# Substitutions in a minibinder against the Alicyclobacillus protease Prp

The target is the ribosomal processing cysteine protease Prp from Alicyclobacillus.

Target sequence: MIRFTVCQSGDNILEFTVTGHSGYGEAGTDIVCAGVSALVYNAVNSCEALLGIELDASDTKDRLYCQVPRAYRSDANVQLLLHSLQFGIEQMAESYPKHVKVKYRQEME

Starting binder sequence: SFFSPKEKALLELLIKYQEKQLELLESANDKEKIEKIQKEMQEIMKEMAKILEEIYEENGGDGKKLFELLKMMFKNAYGAVRKKLKKKKS

All structures and changes in binding described here are computed predictions, not measurements.

## Contacts along the three binder helices

In round 1, the variant with leucine 25 to methionine and lysine 71 to arginine is predicted to recognize the target far more poorly than the starting design. Leu25, in binder helix 1, nestles among target Leu50, Leu51, Asn77 and Leu81, while Lys71, in helix 3, lies against target Tyr41. The variant cannot be placed reliably on the target, and neither substitution can be singled out.

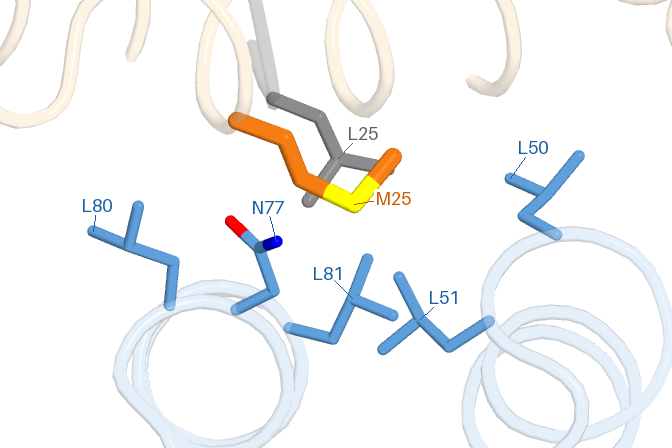
Leucine 25 to methionine near target Leu50, Leu51, Asn77 and Leu81, with the old side chain gray, the new one orange and target residues blue. Throughout, dashed lines are the polar contacts of just the one model drawn; the discussion ignores those that don't recur across predictions.

Should the binder carry glutamine 38 to leucine and tyrosine 56 to histidine (round 2), its predicted affinity falls sharply. In helix 2, Leu38 retains the contact with target Phe87 and adds Ser84. The shorter His56 still touches target Asp30 and Ile31, but loses the tyrosine's hydrogen bond to Asp30 and its contact with Ala27, a plausible cost. The starting design remains the current lead.

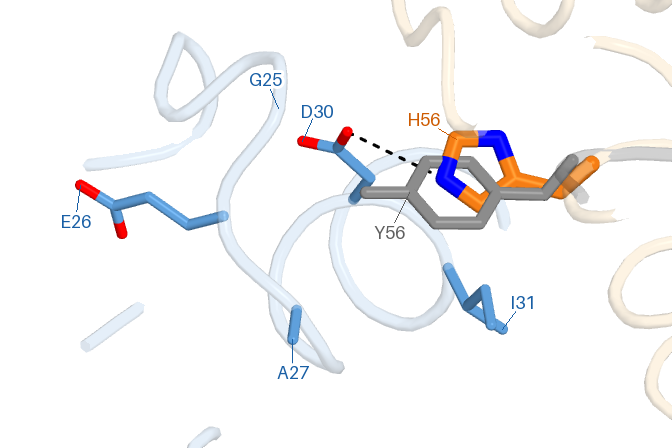
Tyrosine 56 to histidine beside target Ala27, Asp30 and Ile31.

Upon substitution of leucine 66 to methionine and leucine 70 to phenylalanine in round 3, the complex is predicted to form far less readily. These helix 3 leucines cover target Ile31, Ala34 and Ala38. Longer or bulkier side chains may not fit so close to the target helix, although no dependable model of the complex is available to show this.

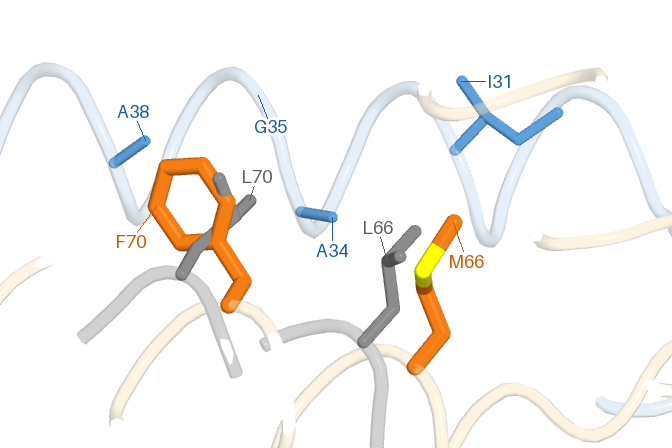
Leucine 66 to methionine and leucine 70 to phenylalanine facing target Ile31, Ala34, Gly35 and Ala38.

## Helix 3 near target Asn42, and helix 1

If leucine 22 to valine and phenylalanine 74 to methionine go ahead (round 4), the current lead is predicted to be outperformed. Val22, in helix 1, preserves the contact with target Leu50. Met74, in helix 3, keeps target Ala38 and Asn42 and also reaches Tyr41, perhaps because a flexible chain follows this surface better than a rigid ring. The credit cannot be divided, and both are carried forward.

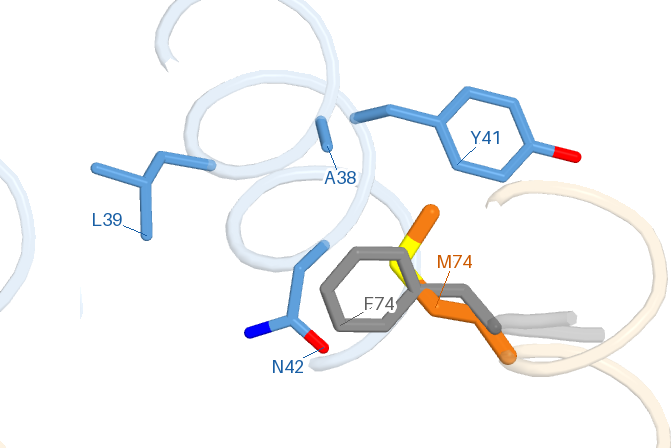
Phenylalanine 74 to methionine beside target Ala38, Leu39, Tyr41 and Asn42.

The predicted effect of tyrosine 78 to leucine in round 5 is a large improvement in target engagement. The tyrosine, in helix 3, hydrogen bonds to target Asn42 and Ser46, including their backbones, and rests on Asn45, Ser46 and Ala49. Leucine forfeits those bonds but keeps the packing and extends it to Leu50. Binder Gln21 also gives up its bond to target Asn42 and gains contact with Leu81. A compact nonpolar fit appears to be worth more here than the hydrogen bonds, and Leu78 joins the current lead.

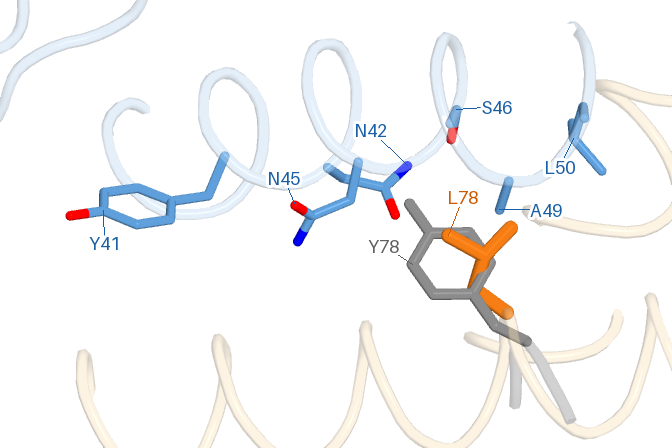
Tyrosine 78 to leucine among target Asn42, Asn45, Ser46, Ala49 and Leu50.

With leucine 11 to tyrosine and leucine 14 to glycine (round 6), affinity is expected to increase. Neither helix 1 position touches the target consistently, before or after, and the only change in contacts is that binder Met74 leaves target Ala38. The contacts do not explain the gain. Both substitutions are retained.

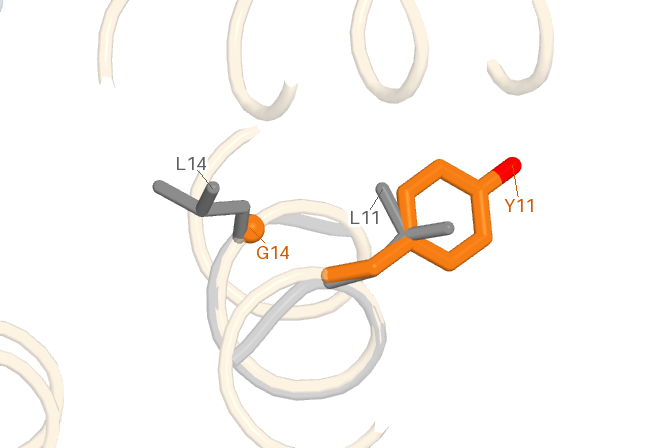
Leucine 11 to tyrosine and leucine 14 to glycine, with no target residue close enough to be drawn.

## Around target Leu80 and Ile31

In the leucine 24 to tryptophan variant of round 7, predicted recognition is much poorer than for the current lead. The large ring extends this helix 1 position from target Leu80 to Ser84 and Phe87, and binder Gln42 gains a hydrogen bond to target Gln91. However, binder Val22 and Leu25 both lose target Leu50, and Leu25 also loses Leu51. The added bulk seems to lever helix 1 away from this leucine patch.

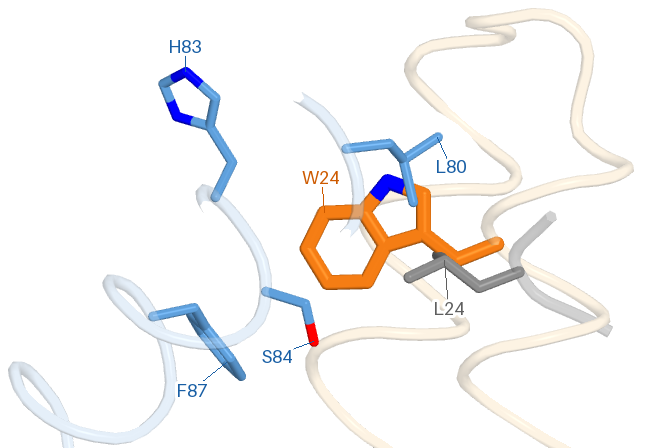
Leucine 24 to tryptophan near target Leu80, His83, Ser84 and Phe87.

Should the binder carry alanine 28 to leucine and alanine 49 to methionine (round 8), its predicted affinity holds steady. In a loop, Leu28 meets target Ala76 and Leu80, where alanine only grazes Asn77 and Leu80. Met49, in helix 2, creates contacts with target Ile31, Val32, Gly35, Met92 and Tyr96. Neighboring binder Met45 gains target Gly35 but loses Gly88 and Met92, which may offset the additions. Neither substitution is kept.

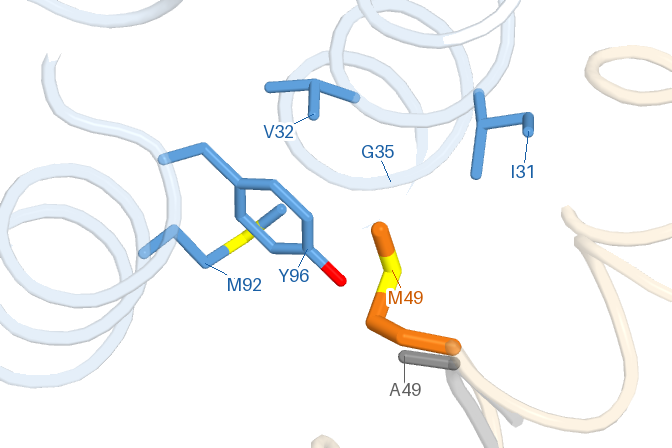
Alanine 49 to methionine among target Ile31, Val32, Gly35, Met92 and Tyr96.

Upon substitution of glutamate 53 to alanine in round 9, the modelled complex forms about as readily as before. The glutamate, in helix 2, lies against target Ile31, which alanine scarcely reaches. Neither that contact nor the negative charge appears to contribute much, and the current lead is unchanged.

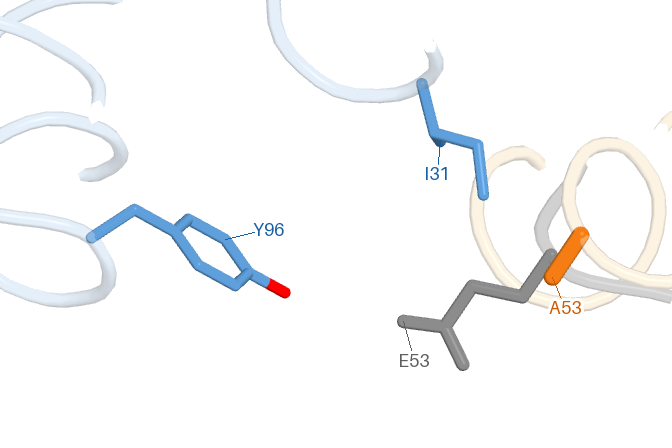
Glutamate 53 to alanine near target Ile31 and Tyr96.

## Helices 1 and 3 along target residues 34 to 50

If methionine 74 to phenylalanine and leucine 78 to tyrosine go ahead (round 10), the current lead is predicted to be much the better binder. Restoring both original rings replaces the methionine on target Asn42 and the leucine on Asn45, Ser46, Ala49 and Leu50, and leaves no credible bound arrangement. The result agrees with rounds 4 and 5, though the starting design does accommodate both rings.

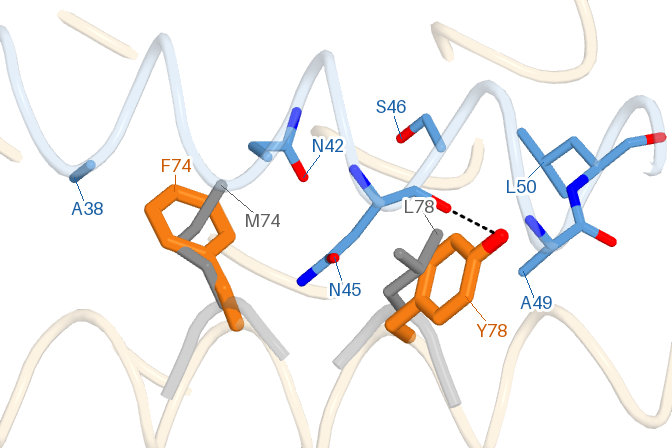
Methionine 74 to phenylalanine and leucine 78 to tyrosine facing target Ala38, Asn42, Ser46 and Leu50.

The predicted effect of glutamine 21 to threonine and phenylalanine 67 to alanine in round 11 is negligible. Thr21 loses the hydrogen bond to target Ser46 and only brushes Ser46, Leu50 and Leu81. Ala67 keeps target Ala34 but gives up Ser37, Ala38 and Tyr41. New contacts from binder Lys64 to target Tyr24 and binder Lys71 to target Ala38 may compensate. The pair is tolerated but not adopted.

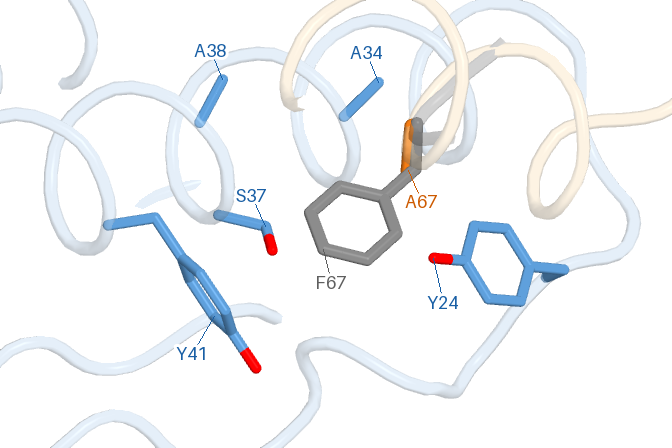
Phenylalanine 67 to alanine near target Ala34, Ser37, Ala38 and Tyr41.

With tyrosine 17 to histidine and leucine 78 to tyrosine (round 12), affinity is expected to decrease greatly. Tyr17, in helix 1, ordinarily rests on target Leu39, but this variant has no reliable placement. Round 5 makes the loss of Leu78 a likely contributor, while the share of the smaller, more polar His17 is unknown.

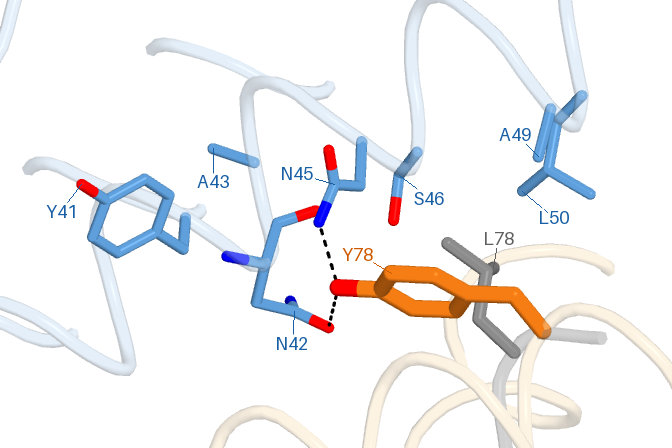
Leucine 78 to tyrosine beside target Asn42, Asn45, Ser46, Ala49 and Leu50.

In the methionine 74 to aspartate variant of round 13, recognition is predicted to be far poorer. Asp74 and binder Gln21 both gain hydrogen bonds to target Asn42, and binder Glu53 gains one to target Tyr96. Yet binder Tyr17, Met45 and Leu78 lose target Leu39, Met92 and Leu50, respectively. Burying a charge probably costs more than the new bonds repay, and nonpolar packing suffers as well.

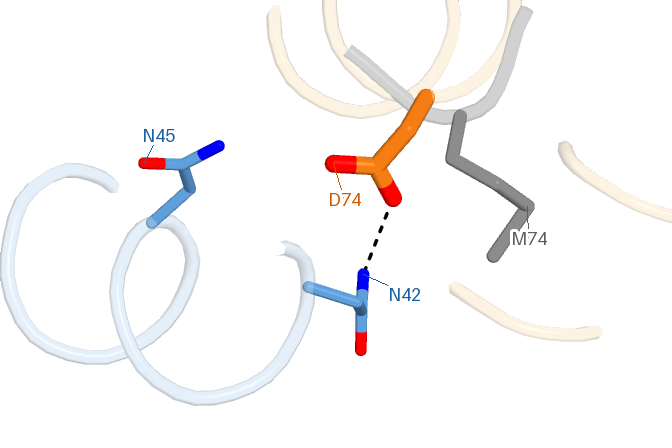
Methionine 74 to aspartate beside target Asn42 and Asn45.

## Helices 1 and 2 and the target's nonpolar surface

Should the binder carry tyrosine 17 to leucine and glutamate 53 to arginine (round 14), its predicted affinity falls. Arg53 maintains the contact with target Ile31, but Leu17 no longer reaches Leu39, and binder Met45 loses target Gly88 and Met92. The lost packing is a reasonable explanation, although the charge reversal may also matter.

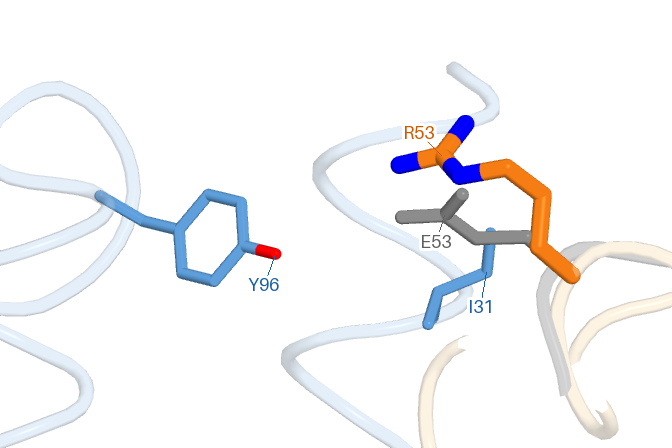
Glutamate 53 to arginine near target Ile31 and Tyr96.

Upon substitution of leucine 25 to glutamate and glutamate 53 to arginine in round 15, the complex is predicted to form much less readily, and its geometry is uncertain. Arg53 is compatible with a bound model in round 14, so suspicion falls on Glu25, which would put a charge among target Leu50, Leu51 and Leu81.

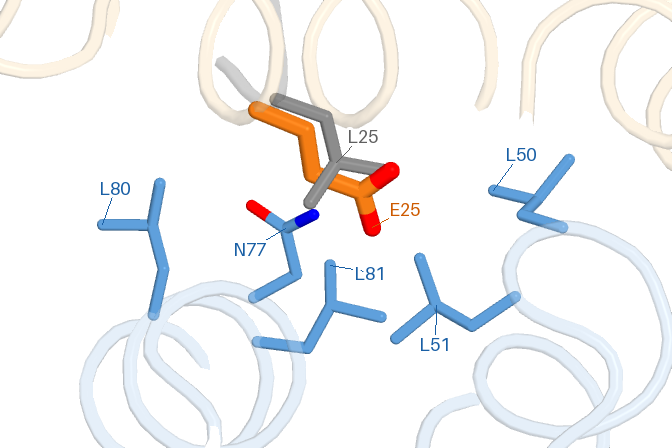
Leucine 25 to glutamate, overlaid on the earlier design's pose, near target Leu50, Leu51, Asn77 and Leu81.

If methionine 45 to phenylalanine and lysine 64 to glutamate go ahead (round 16), the current lead is predicted to be roughly matched. Phe45 keeps target Leu39 and trades Gly88 and Met92 for Gly35, while binder Tyr17 loses target Leu39. Glu64, in helix 3, acquires a contact with target Tyr24 that lysine lacks. Gains and losses appear to balance, and neither substitution is carried forward.

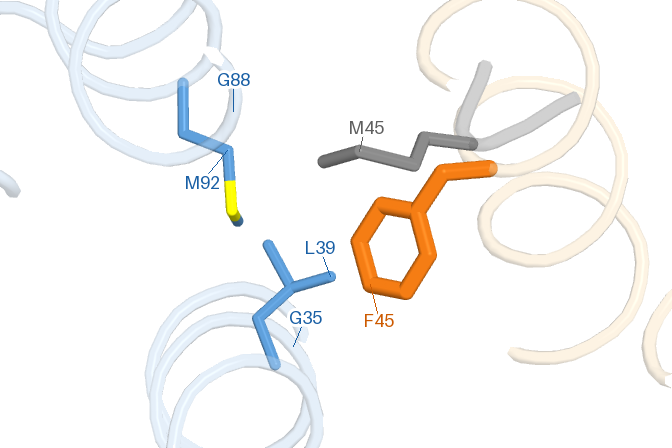
Methionine 45 to phenylalanine among target Gly35, Leu39, Gly88 and Met92.

The combined effect of glutamate 35 to glutamine and glutamine 38 to leucine in round 17 is predicted engagement comparable to that of the current lead, which stays in place. Binder position 35 makes no lasting contact with either side chain. Leu38 again adds target Ser84 to Phe87, and binder Gln42 gains a hydrogen bond to target Gln91. This tolerance points to His56 as the liability in round 2, although the backgrounds differ.

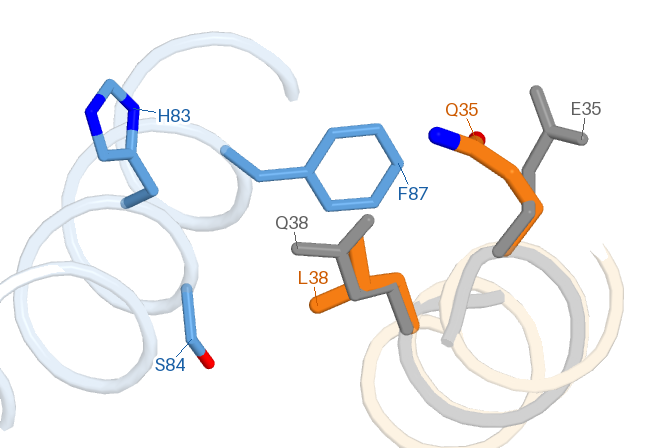
Glutamate 35 to glutamine and glutamine 38 to leucine near target His83, Ser84 and Phe87.

With tyrosine 17 to glutamate and leucine 24 to tyrosine (round 18), affinity is expected to drop steeply, and no trustworthy complex emerges. The pair would bring a charge toward target Leu39 and a large ring against target Leu80, recalling round 7. Either could be responsible.

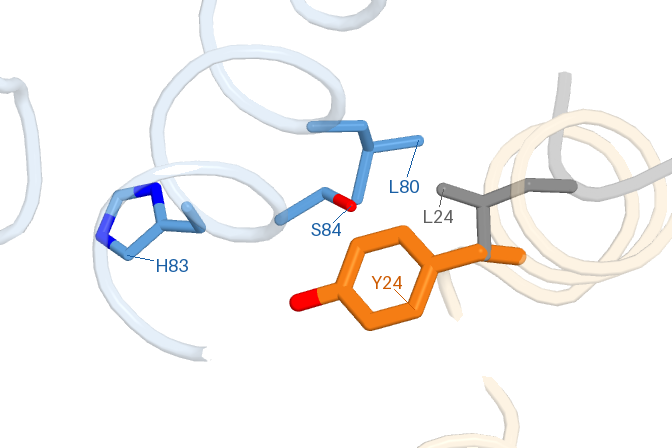
Leucine 24 to tyrosine near target Leu80, His83 and Ser84.

## The whole interface

The best design overall is that of round 6, carrying Tyr11, Gly14, Val22, Met74 and Leu78. It is predicted to bind far better than the starting design, with a confidently modelled interface that also includes a hydrogen bond from binder Arg82 to the backbone of target Ala49.

Final binder sequence: SFFSPKEKALYELGIKYQEKQVELLESANDKEKIEKIQKEMQEIMKEMAKILEEIYEENGGDGKKLFELLKMMMKNALGAVRKKLKKKKS

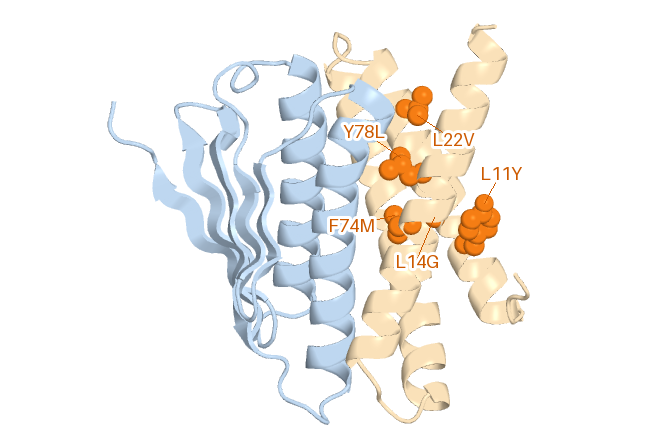
The whole final complex, with the target pale blue, the binder pale orange and side chains that differ from the start as orange spheres.

The predictions favor moderately sized nonpolar side chains around the target's leucine patch of Leu50, Leu51, Leu80 and Leu81. Leucine at binder position 78 has the clearest support, alongside leucines at 24 and 25 and valine at 22. Along target residues 30 to 42, they favor an uncharged, flexible methionine at binder position 74 and retention of Tyr17 on target Leu39 and Tyr56 bonded to target Asp30. Binder Leu66 and Leu70 also appear worth keeping. The evidence for positions 17, 22, 25, 56, 66 and 70 comes only from paired substitutions.

Binder positions 21, 28, 35, 38, 45, 49, 53, 64 and 67 each accept a change in at least one variant with little predicted effect. The predictions argue against large rings at 24 and 78, aspartate at 74 and probably glutamate at 25. Above all, they disfavor extra contacts or hydrogen bonds that come at the expense of nonpolar packing on target Leu39 and Leu50.